# Fitting a minibinder to a DinB-like protein

A surface that mixes hydrophobic side chains, charged groups and exposed backbone poses a chemical problem: a binder must cover the oily parts while finding partners for the polar groups it takes away from water. The target here, a DinB-like domain-containing protein, presents such a surface to a helical minibinder of 93 residues.

Target sequence: MQTTFEINQSSRNVLLQFLENHSLAELNKVPEGFANNLIWNIGHVLTAQQMLVYKLSGLPMMISDEMVETYKKGTKPEREITQEEVNELKKLLFSTLEQTKNDFANDIFDNYMEFTTGIGFTVKSAKSAMEFNNYHEGLHTGIIMQIKKFV

Starting binder: MTYTKEERHAIFDERQRAIYAEIMSESPGLPEREAQRAYVRRLLGDAFGEMSNAQLDTAADSLVRSLKENNPELYRAFRAFLDAVARNGGDAR

The predicted pose of the binder on its target:
């Protein structure tokens, strides 16, 4: 899993740069023609990783139920995200990856509920969930790169 | 928040038992497949949106397989739960 974690670390470093290089107003802006904003895509990445790896393993997530309700698939920005919330997302970018690495090293993933994603790939384990997650983070990074042109 | 392996397994077990009690109380008499769907739905909530019956069945079948292979005591508890739910609706005598 070393390569999987190295790619994910690189992905999280890129996402941190988007949070640091944009103002709160830019992060919250939903540009004309878009359904969401920069901050939603970053929160969604964090939320999806936790759902795919921990929720489908029947294990507690490192994120709150409120965060899930804010960023899960099918949601959109309905309120302004505060600077305090942005700061929390910055911390979660790394703490979720570090805890995930530790949990794999400690072999805690005994059970998994298989789930067929929107692209037809069936995730069958926490390991394959981390592999799919790198694809999913890349998808949302691409969306972020388009949104940032209009903020 | 960091949990040890033992703490994470205890949280899973406690959550599992809470869901069993909830279904036994709210939905006695469910056939086994419907009880499995109800369990998965409560465990996952709406985190993945509204799951189809096919998605619920896939999740339930894979969970049963995992429990049988890796956690036989938890499998036996789940098996007993399914039997008890089905029996309560048809055997309340």

All structures and binding effects described here are predicted by computation, not measured in a laboratory. Each trial makes one mutation in the template, the best binder so far, and is judged against it.

## Helix 3 and the binder's N-terminus

Problem 1. What does L63I, in helix 3, do to the starting design?

Solution. It is predicted to diminish binding. L63 rests against the target's M113, whereas the isoleucine variant cannot be placed reliably. Branching closer to the backbone may fit poorly here, but no dependable contacts are available to confirm this.

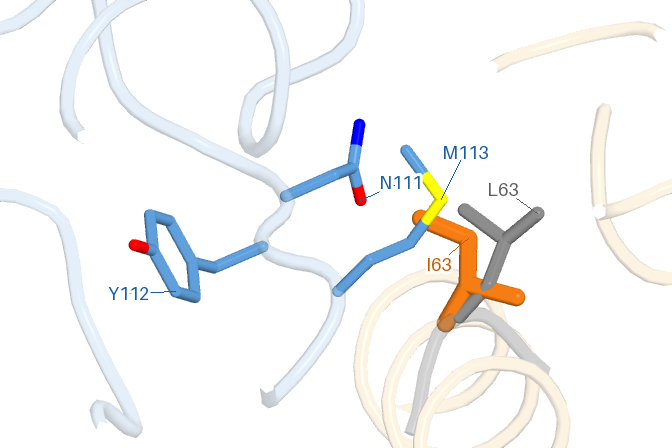
L63I, with the old side chain in gray, the new one in orange and target residues N111, Y112 and M113 in blue. The close-ups each come from a single predicted structure, whose polar contacts are dashed; only those that persist from model to model count as bonds in the text.

Problem 2. How does S62L, one position earlier, fare?

Solution. It scores far below the template. S62 lies against the target's E114 and hydrogen-bonds to its backbone; with leucine, no trustworthy binding arrangement emerges. The larger side chain probably lacks room.

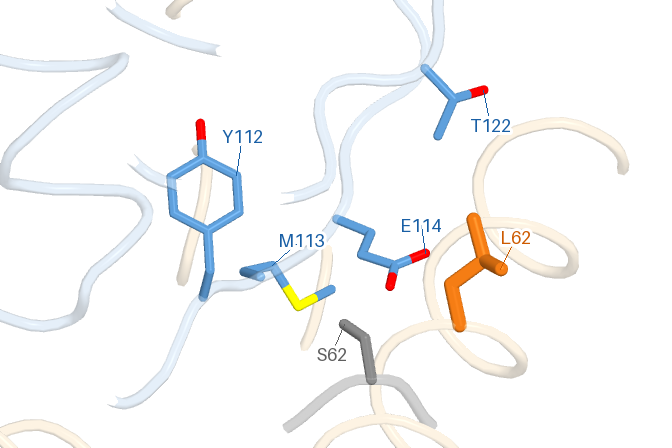
S62L beside target residues Y112, M113, E114 and T122.

Problem 3. What follows from T2Q, in the N-terminal loop?

Solution. Predicted binding is about the same. T2 has no consistent partner, and the longer glutamine only grazes the target's N102 and N106, apparently too lightly to matter. The starting design remains the template.

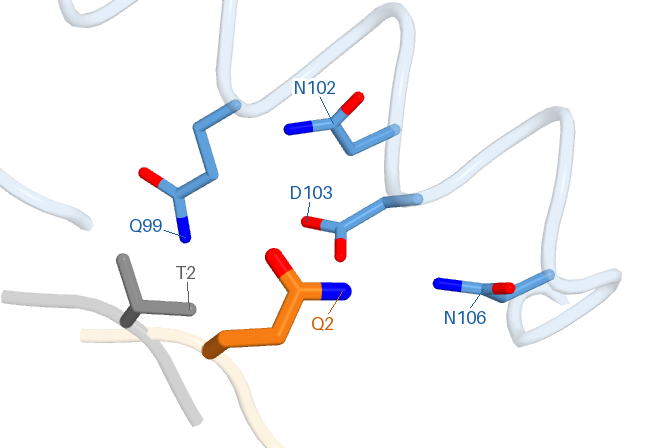
T2Q with target residues Q99, N102, D103 and N106.

Problem 4. How does S62G, in helix 3, compare with the template?

Solution. It scores far above it and becomes the new template. Glycine gives up serine's hydrogen bond to the target's E114 and only brushes that residue and Y112. Around it, however, backbone-to-backbone hydrogen bonds form from binder A59 to target E114 and from binder L63 to target Y112, while binder L67 settles against target N111. Removing the side chain seems to let the helix draw closer to the target loop.

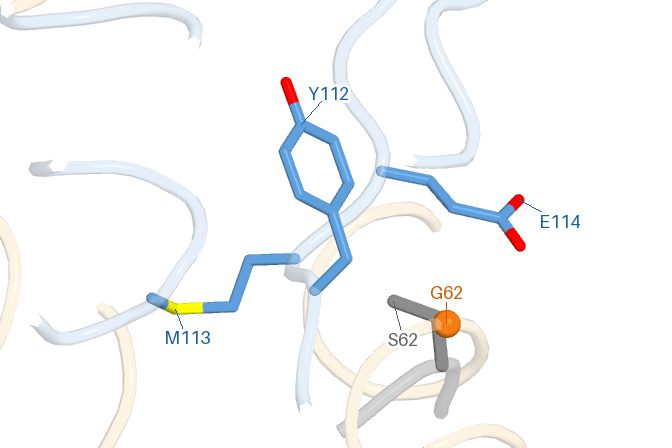
S62G beside target residues Y112, M113 and E114.

## Across helices 1 to 3 and the central loop

Problem 5. What is the effect of L43Y, in helix 2?

Solution. The variant scores level with the template, so leucine stays. Tyrosine keeps leucine's contact with the target's M113 and adds packing and hydrogen bonds with target K55 and G58. Elsewhere some contacts form, but binder F48 loses touch with K55. A longer list of contacts need not mean a better design.

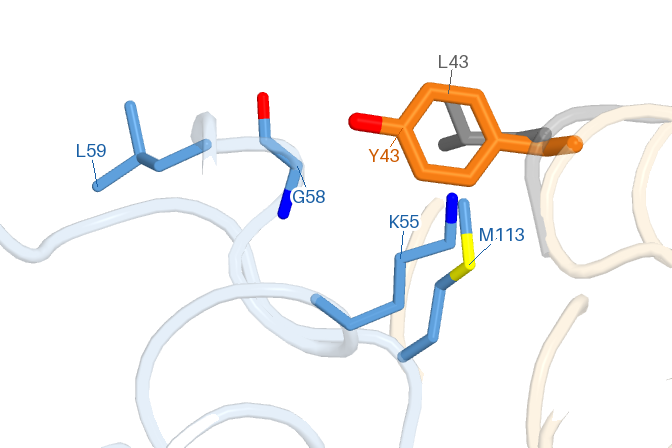
L43Y among target residues K55, G58, L59 and M113.

Problem 6. How does the design respond to F12T, in helix 1?

Solution. Predicted binding hardly changes, and the mutation is not kept. F12 lies over the target's G58 and N111, while threonine just skims target G58 and L59. The ring's contacts appear to contribute little.

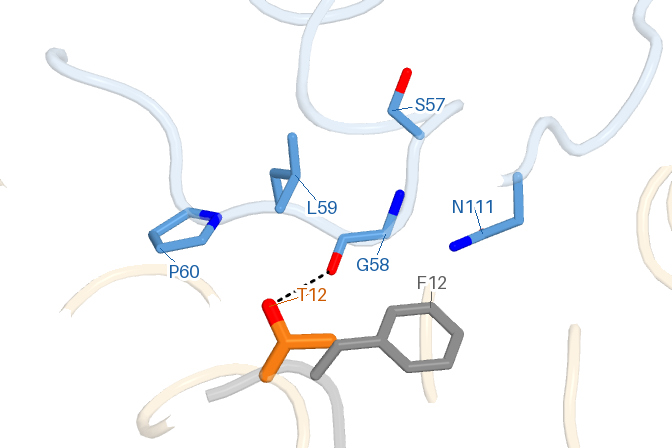
F12T with target residues S57 through P60 and N111.

Problem 7. What does G62Y do in helix 3?

Solution. It is predicted to destabilize the complex severely. Glycine sits lightly against the target's Y112 and E114, and the tyrosine variant has no reliable placement. An aromatic ring presumably cannot fit where the chains approach so closely.

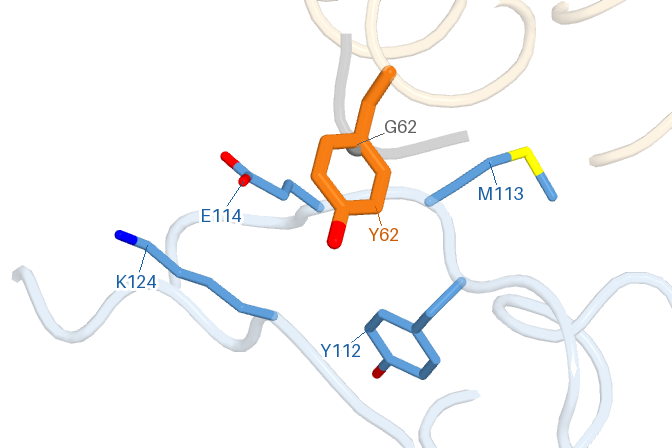
G62Y beside target residues Y112, M113, E114 and K124.

Problem 8. How does D46H, in the loop after helix 2, fare?

Solution. It scores about the same, and aspartate stays. D46 forms a salt bridge with the target's K72 but also sits near the target's negatively charged E69. Histidine keeps only the backbone hydrogen bond to K72, so the lost attraction and the relieved repulsion may cancel.

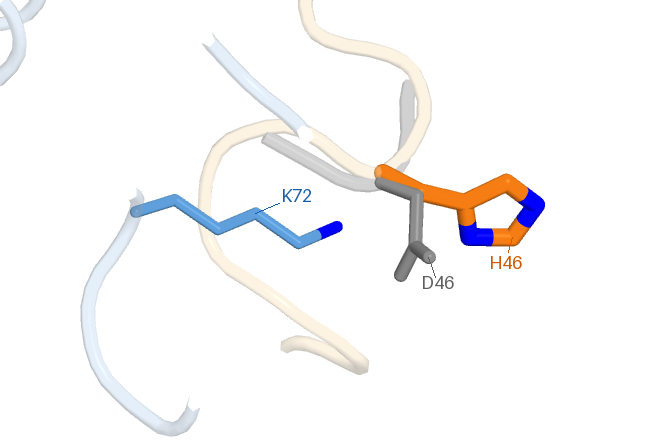
D46H with target residue K72.

Problem 9. What comes of N70Q, in helix 3?

Solution. The variant is predicted to bind about as well as the template, which stands. N70 touches the target's D110 and hydrogen-bonds to its backbone. Glutamine, one carbon longer, keeps the touch without the bond, suggesting that this bond is worth little.

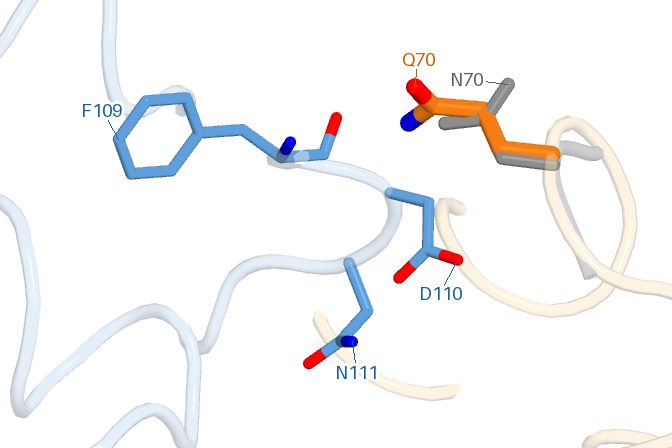
N70Q beside target residues F109, D110 and N111.

Problem 10. Where does G62R, in the same helix, rank?

Solution. It scores far below the template. Glycine's light contact with the target's Y112 and E114 gives way to a complex too uncertain to interpret. Arginine's charge could complement E114, but its bulk probably matters more.

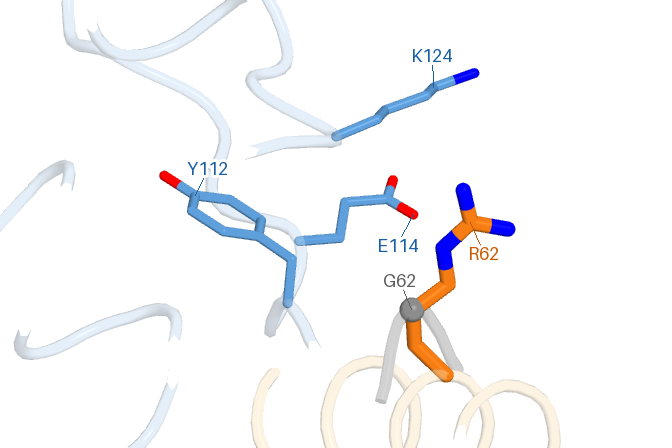
G62R with target residues Y112, E114 and K124.

Problem 11. What is the effect of R8Y, in helix 1?

Solution. It is predicted to boost binding and joins the template. R8 lies against the target's L59 and I108 and forms a salt bridge with target D103. Tyrosine keeps both hydrophobic contacts, also packs against target P60 and D103, and hydrogen-bonds to target Q99 and D103. A rigid ring tipped with a hydroxyl likely suits this oily patch with its polar rim. Farther away, binder N71 gains a hydrogen bond to target N111.

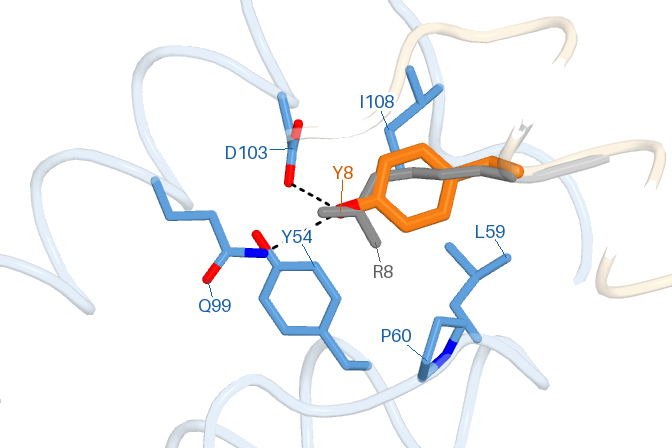
R8Y among target residues Y54, L59, P60, Q99, D103 and I108.

Problem 12. How does G62K, in helix 3, affect this template?

Solution. The variant is predicted to bind far worse. Where glycine hardly meets the target's E114, lysine forms a salt bridge with it. Yet the binder loses hydrogen bonds to the target backbone, from A59 to E114 and from L63 and S66 to Y112. The side chain appears to prop the helix away, at a cost that the charge pair cannot repay.

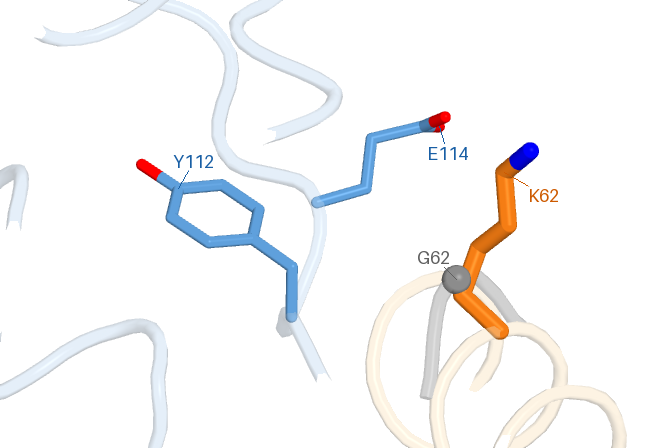
G62K beside target residues Y112 and E114.

## The hydrophobic patch at helix 2 and its loop

Problem 13. What does L44G do in helix 2?

Solution. It is predicted to destabilize the complex. L44 nestles among the target's K55, L56 and M113, whereas glycine only brushes K55 and M113. The adjoining binder loop also loses the backbone hydrogen bond from D46 to target K72. Leucine seems to fill a space that glycine leaves empty.

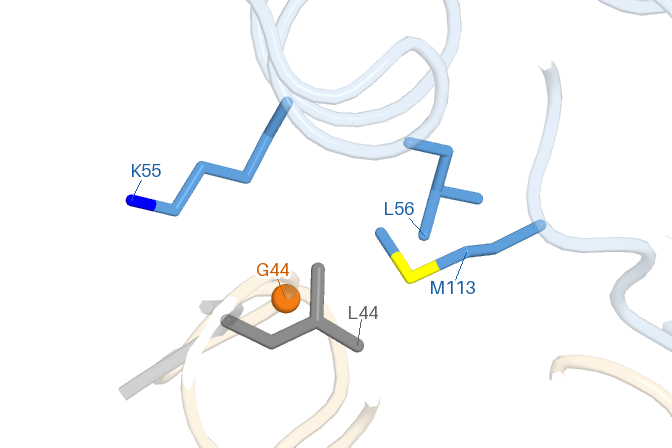
L44G with target residues K55, L56 and M113.

Problem 14. How does L44F fare at the same position?

Solution. It scores below the template. Phenylalanine meets the same target residues as leucine, K55, L56 and M113, so these contacts do not explain the drop. Binder V40 does lose its contact with M113, hinting that leucine's shape fits the surroundings better.

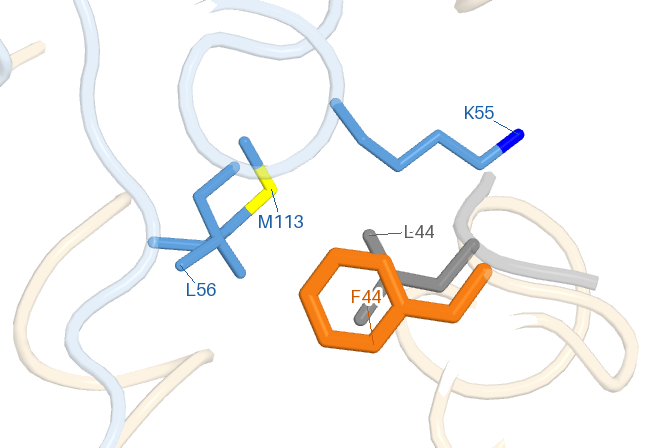
L44F with target residues K55, L56 and M113.

Problem 15. What follows from F48L, in the adjoining loop?

Solution. The mutation is predicted to diminish binding. F48 spans the target's M51, K55, L56 and F115, and leucine reaches all but K55. The broad ring probably covers this patch more completely.

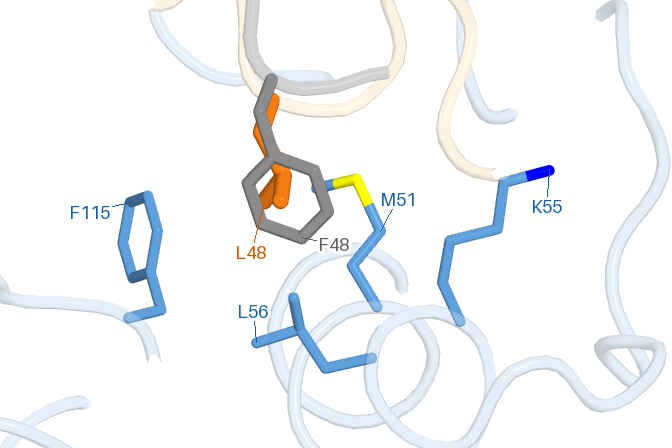
F48L among target residues M51, K55, L56 and F115.

## Helices 1 and 4 and the central loop

Problem 16. How does F12E, in helix 1, compare with the template?

Solution. The two score about equally, and phenylalanine stays. In this template F12 touches the target's G58; glutamate instead leans on target L59 and approaches the like-charged target D110. As with threonine, the position appears tolerant, perhaps because water can still reach it.

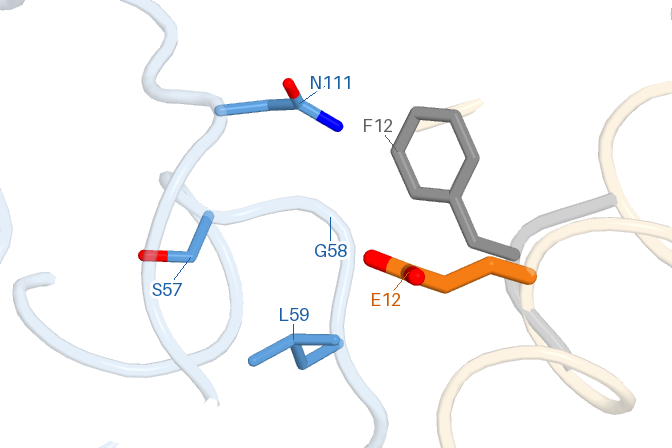
F12E beside target residues S57, G58, L59 and N111.

Problem 17. What is the effect of L74R, in helix 4?

Solution. It is predicted to stabilize the complex and is carried forward. Leucine scarcely reaches the target's N111, while arginine hydrogen-bonds to it and forms a salt bridge with target D110. Other contacts shift: binder H9 gains a hydrogen bond to the backbone of target I108, and the losses include the bonds from binder Y8 to target Q99 and from binder A59 to target E114. A long, positive side chain beside this acidic loop plausibly outweighs those losses.

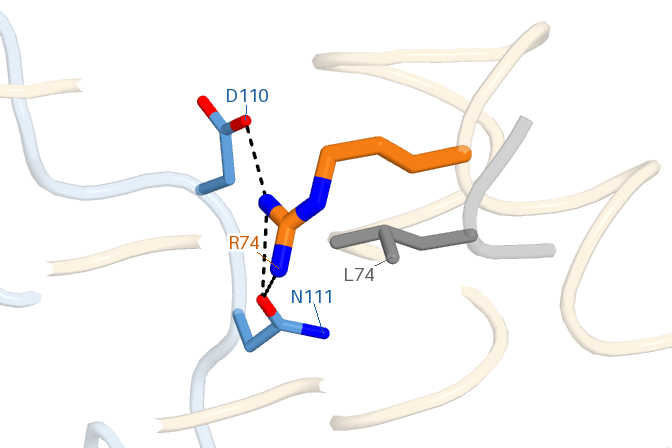
L74R with target residues D110 and N111, the old binder overlaid on the new pose.

Problem 18. What does D46S do in the loop after helix 2?

Solution. Predicted binding is essentially unchanged, so aspartate stays. Serine keeps the backbone hydrogen bond to the target's K72, gives up the salt bridge, and replaces the repulsion from target E69 with a hydrogen bond. As with histidine, gains and losses seem to balance.

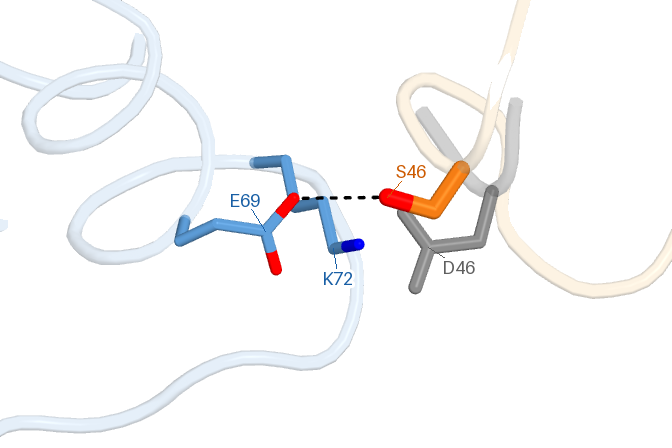
D46S with target residues E69 and K72.

## The whole interface

The best design carries S62G, R8Y and L74R, and it scores far above the starting binder.

Final sequence: MTYTKEEYHAIFDERQRAIYAEIMSESPGLPEREAQRAYVRRLLGDAFGEMSNAQLDTAADGLVRSLKENNPERYRAFRAFLDAVARNGGDAR

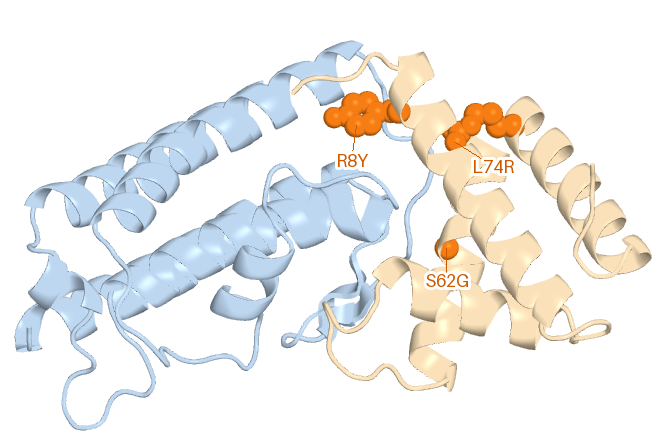
The final complex, with the target in pale blue, the binder in pale orange and the side chains that differ from the start as orange spheres.

Above all, the predictions favor a close fit between binder helix 3 and the target loop from D110 to E114. That calls for glycine at binder position 62, with leucine rather than isoleucine at 63 to lie against target M113. On the neighboring hydrophobic patch, they favor leucine at binder position 44 and phenylalanine at 48. To either side, they favor tyrosine at binder position 8, combining packing with a hydrogen bond to target D103, and arginine at 74, pairing with target D110.

Binder positions 2, 12, 43, 46 and 70 tolerate the mutations tried without gaining from them. The changes predicted to diminish binding are shrinking or enlarging L44, trading the ring of F48 for leucine, moving the branch of L63 and, most severely, putting a bulky side chain at position 62, even one that offers a salt bridge.